Editing a minibinder against a bacterial flavodoxin domain

The target is a bacterial flavodoxin domain-containing protein.

Target sequence: MNVLVVYQSNTGFTAQYAEWIAQALGGEAKPLKQVTASEISAAGMVIYGGWIFGNMISGLNKMTGRGCKPAAVFAVGATPASERISQAITETNKLGDTPFFYLEGGFRTDKLSFFQKILLKMVKKMAAQKENKTEQDLFMEQTLGTSFDRSDKKTIEPLVTYCKGLNG

Starting binder: SEFAEEIDRIFDRILEAAKNGDDEEVRRLGREIIRKVDAYVAENPEHAEDAEMFKFTLRMMVAALVNGTVDEFLDRYGNFF

Every structure and binding effect described here is computed, and however reasonable it looks, none has been measured.

The first mutant combines I7T, in the binder's first helix, with F81Y at its C-terminus, and is predicted to be neutral. The smaller, polar T7 only grazes the target's I118, which isoleucine rested against. Y81 stays beside the target's F107 and L112, but leaves W51 and Q116 and changes its backbone hydrogen-bond partners. The starting design remains the incumbent.

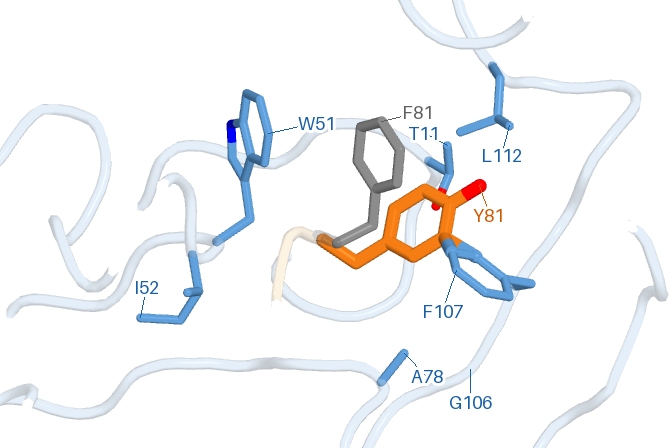
F81Y near the target's W51, F107 and L112, with the old side chain gray, the new one orange and target residues blue. Only one of the repeated predictions is pictured each time, with dashes for its possible hydrogen bonds; the discussion ignores those that don't recur across predictions.

F3L and D8L, both in helix 1, together outperform the start in silico. L3 keeps the target's F114 and F115 but lets go of I118. D8 formed salt bridges with the target's K121 and K125, whereas L8 lies against both lysines. A lysine has a long hydrocarbon stem, so a nonpolar neighbor may suit it as well as an acid does. The edits' separate effects are unknown, and both enter the new incumbent.

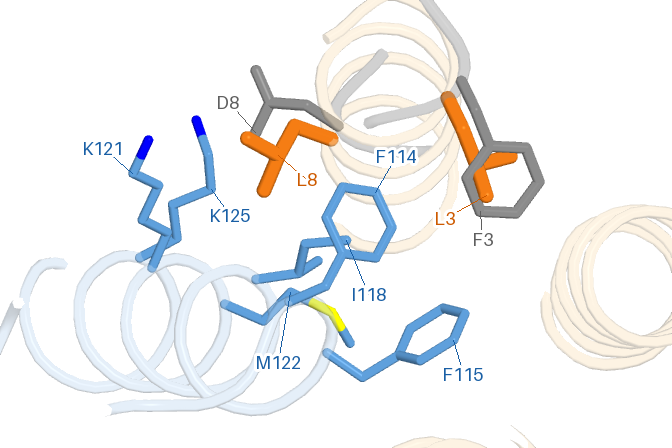
D8L and F3L with the target's F114, F115, I118, K121 and K125.

Pairing D75S with Y77F in helix 4 is predicted to be deleterious. D75 formed a salt bridge with the target's K130, though it also sat near the like-charged D137; serine merely brushes Q136. F77 meets the target's G54 as tyrosine did. Losing the charge pair is a plausible cause, but the missing hydroxyl may matter too. Both edits are dropped.

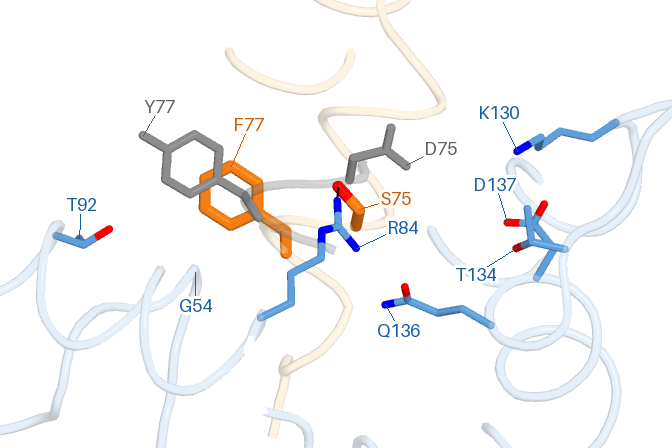
D75S and Y77F with the target's G54, K130, Q136 and D137.

A mutant carrying L15R in helix 1 and F73I in helix 4 is predicted to bind worse. Arginine hydrogen-bonds to the target's Q129, but brings a positive charge close to K125, where leucine offered an uncharged surface. I73 loses the hold that phenylalanine had on the target's M126. Repulsion, lost packing or both could be responsible, and the incumbent stands.

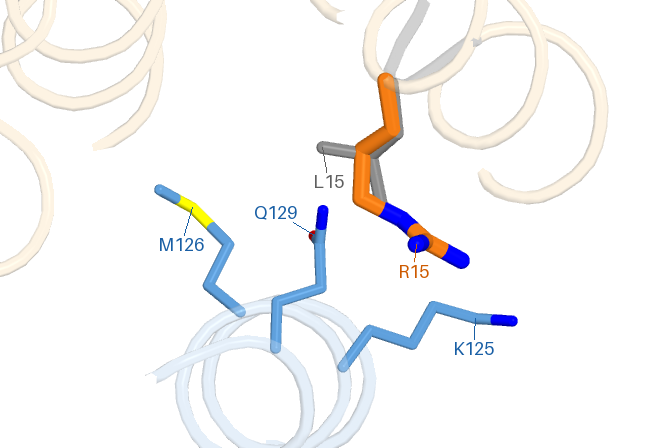
L15R beside the target's K125, M126 and Q129.

With L15F and, in the C-terminal tail, F80Y, predicted binding is essentially unchanged. F15 trades the target's K125 for M126 while keeping Q129. Y80 touches the same target residues as phenylalanine, F53, G54, L119 and V123, so the hydroxyl seems to fit without adding much. Neither edit is kept.

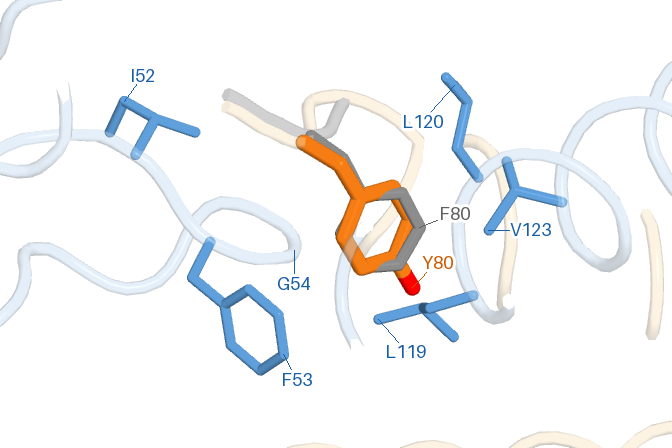
F80Y among the target's F53, G54, L119 and V123.

F56E in helix 3 and N79V in the tail are together predicted to be neutral. E56 gives up contact with the target's M56. Valine cannot reproduce the side-chain hydrogen bonds from N79 to the target's N55 and T79, and sits only loosely there. The contacts do not explain why these losses cost so little. The incumbent is unchanged.

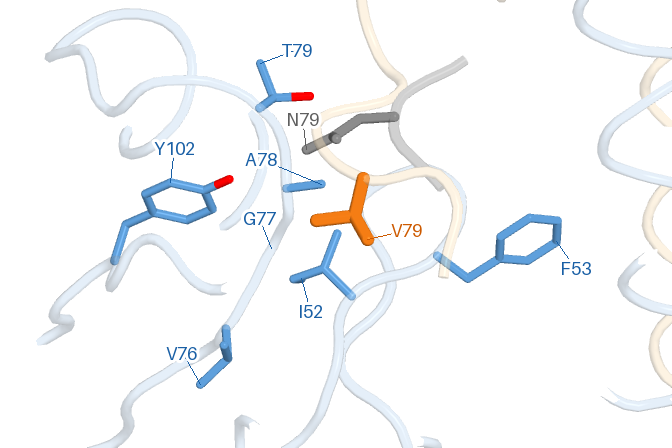
N79V near the target's I52, F53, A78 and T79.

F11M in helix 1 with L58R in helix 3 performs on a par with the incumbent in silico, and is set aside. Methionine preserves the nonpolar contact with the target's M122 and M126, though not with K125. Position 58 hardly reaches the target's M122 as either leucine or arginine, which may be why a charge is tolerated there.

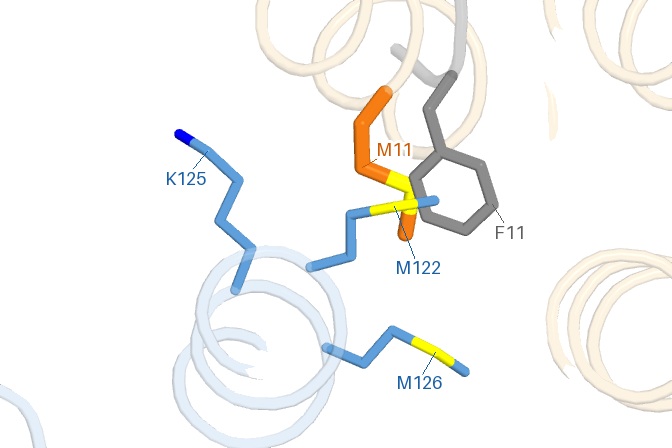
F11M with the target's M122, K125 and M126.

The helix 3 pair F54I and F56I makes no clear predicted difference and is not retained. I54 covers the same target patch as phenylalanine, F115, I118, L119 and M122, suggesting that a hydrophobic side chain can serve without being aromatic. I56 loses the target's M56, a contact that again looks dispensable.

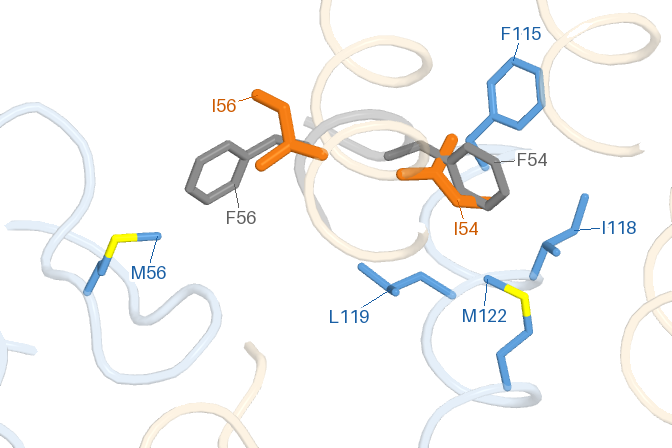
F54I and F56I with the target's M56, F115, I118, L119 and M122.

L15F returns alongside D75E, and the combination is predicted to be neutral. F15 adds the target's M126 to the neighbors leucine had. The longer E75 leaves both the attraction of the target's K130 and the repulsion of D137, and only skims N55, R84 and Q136. These changes may offset one another; neither edit is adopted.

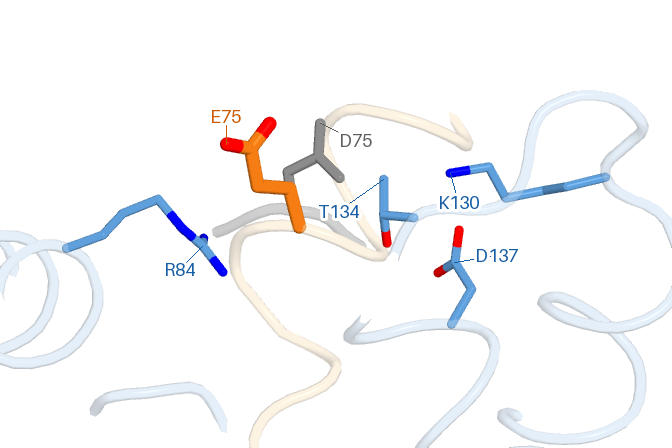
D75E with the target's R84, K130 and D137.

On its own, R76K in helix 4 leaves predicted binding about where it was. This position hydrogen-bonds to the target's N55 through its backbone, which lysine does just as arginine did, while preserving the charge. R76 stays.

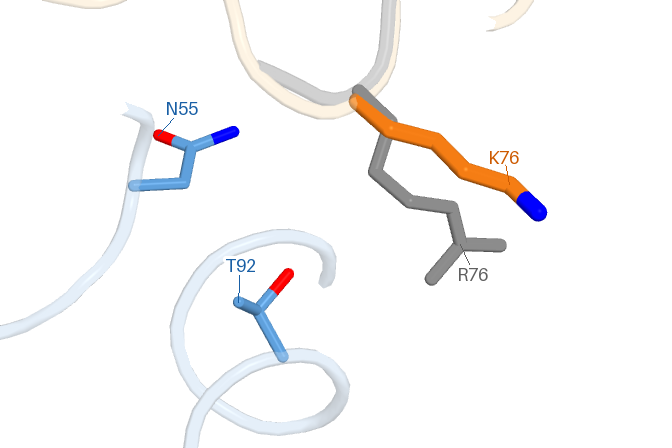
R76K near the target's N55.

The mutant with L3W and D75Y underperforms in silico. Tryptophan reaches the target's I118 as well as F114 and F115, but binder residues S1 and A4 lose F114 and I7 loses I118, as though the bulky ring displaces its neighbors. Y75 lies against the target's R84 and A88 and gives up the salt bridge to K130. Either edit could be at fault, and both are discarded.

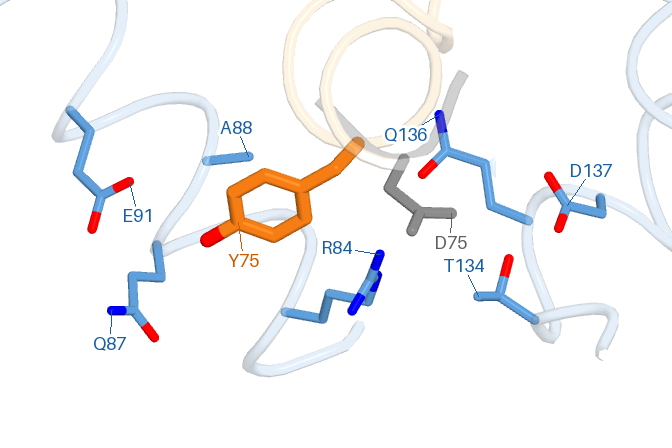
D75Y with the target's R84, A88 and D137.

L65I, in helix 3, is predicted to be neutral. Leucine is at the fringe of the target's M126, and its branched isomer makes no lasting contact with the target. There was probably little to lose, and L65 remains.

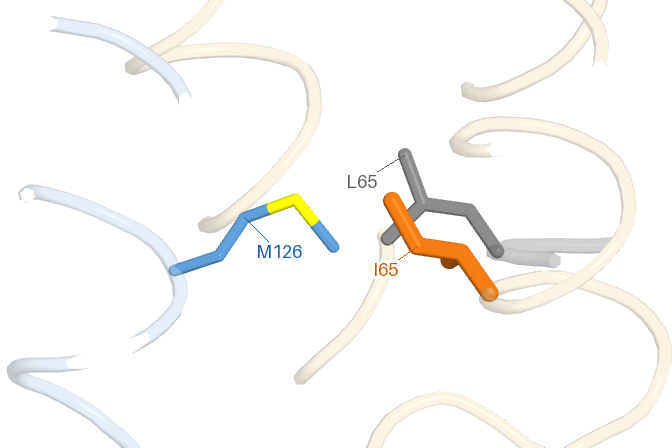
L65I near the target's M126.

Combining F11V with D75E neither helps nor harms predicted binding. The small valine retains the target's M122 but loses K125 and M126. This time E75 forms a salt bridge with the target's R84 in place of K130. A gain at one site could be masking a loss at the other, and the incumbent holds.

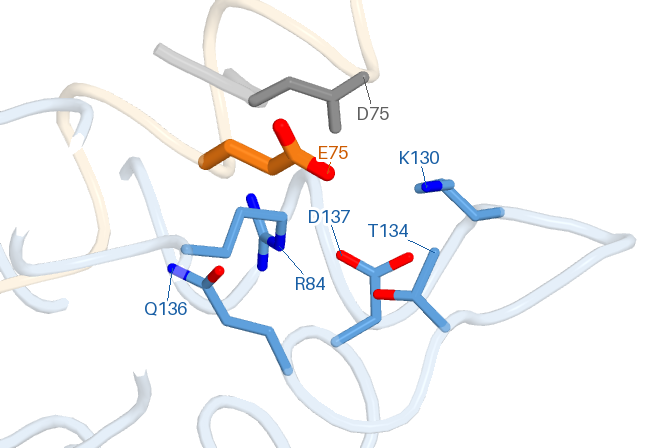
D75E with the target's R84, K130, Q136 and D137.

D75E together with F81S is predicted to bind better. E75 again pairs with the target's R84, away from D137. The terminal phenylalanine lay among the target's W51, F53, F107, L112, Q116 and L120; serine instead settles against V76, G77 and A78 and hydrogen-bonds to the backbone of G106. A small polar residue plausibly suits this spot, where backbone groups are within reach. The earlier neutral D75E mutants hint that serine matters, but neither edit is tested alone. Both join the incumbent.

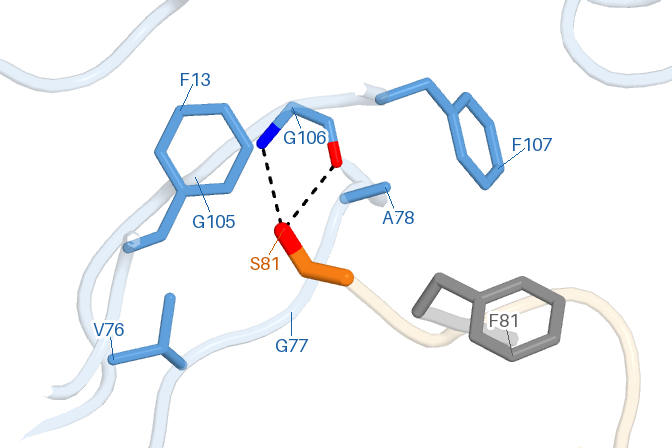
F81S among the target's V76, G77, A78, G106 and F107.

F54Y with S81T roughly matches the new incumbent in silico and is not carried forward. Y54 covers the same hydrophobic patch as phenylalanine. T81 keeps the hydrogen bond to the target's G106 and adds others to T11 and A78, while the binder's N79 loses its bond to the target's Y102. The tail appears to exchange interactions with no net benefit.

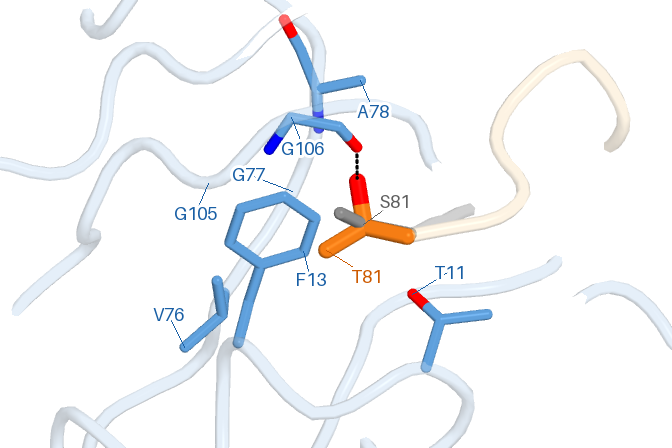
S81T with the target's T11, F13, A78 and G106.

The single edit T57A, in helix 3, is predicted to be beneficial. Alanine touches the target's F53 and L119 just as threonine did, but puts no hydroxyl against these nonpolar side chains, and it favors a helix more strongly. The tail also shifts: the binder's F80 trades the target's F107 for Q116 and L119, and N79 gains a backbone hydrogen bond with the target's A78. Any of these could contribute to the gain, and A57 joins the incumbent.

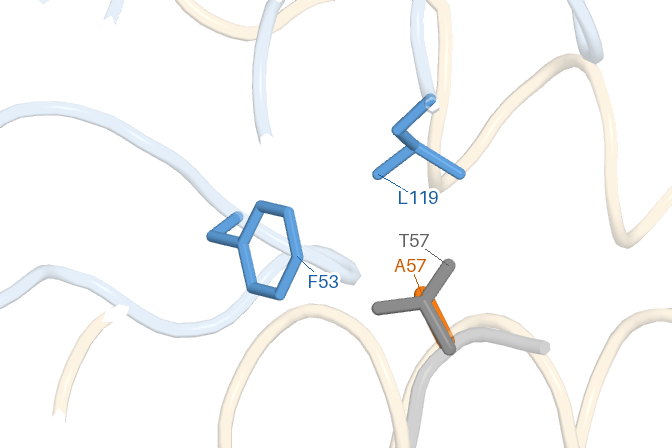
T57A beside the target's F53 and L119.

Y40F, in helix 2, is predicted to bind about as well as the incumbent. Either ring rests against the target's F114 and F115, so the hydroxyl seems to contribute little. Y40 is retained.

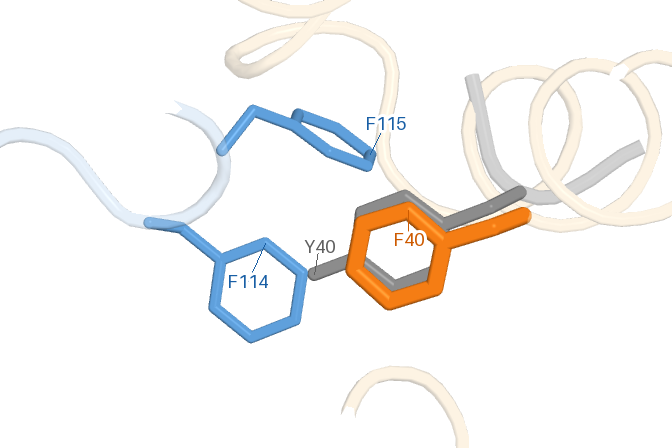
Y40F beside the target's F114 and F115.

The best design carries F3L, D8L, T57A, D75E and F81S. It is predicted to bind far better than the start, and its interface is modelled with confidence.

Final binder: SELAEEILRIFDRILEAAKNGDDEEVRRLGREIIRKVDAYVAENPEHAEDAEMFKFALRMMVAALVNGTVDEFLERYGNFS

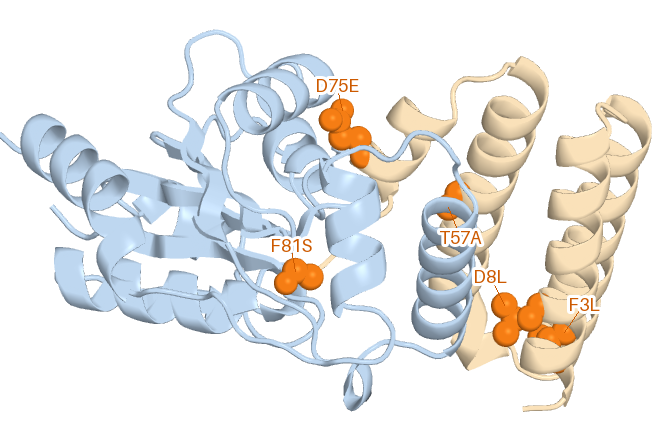
The final complex, with the target pale blue, the binder pale orange and the side chains that differ from the start shown as orange spheres.

Above all, the predictions favor nonpolar cover for the target's helical face from F114 to M126. Binder residues L3, I7, V37, Y40 and F54 surround its F114, F115 and I118, while F11, M61, F73 and L74 gather around its M122 and M126. Exact shape seems flexible at binder positions 11, 40 and 54. Beside the target's F53 and L119, alanine at binder position 57 is preferred to threonine, the only gain traced to a single edit, with the aromatic F80 close by.

Around this core, the favored design sets leucine at position 8 against the target's K121, acids at 12 and 75 against its K125 and R84, and D50 within hydrogen-bonding reach of its S113. In the tail, N79 and a small hydroxyl-bearing residue at 81 engage the target's loops around A78 and G106. The predictions caution against a positive charge at binder position 15, shrinking F73, tryptophan at 3, and losing the acid at 75 or the hydroxyl at 77, although each of these warnings comes from a paired edit.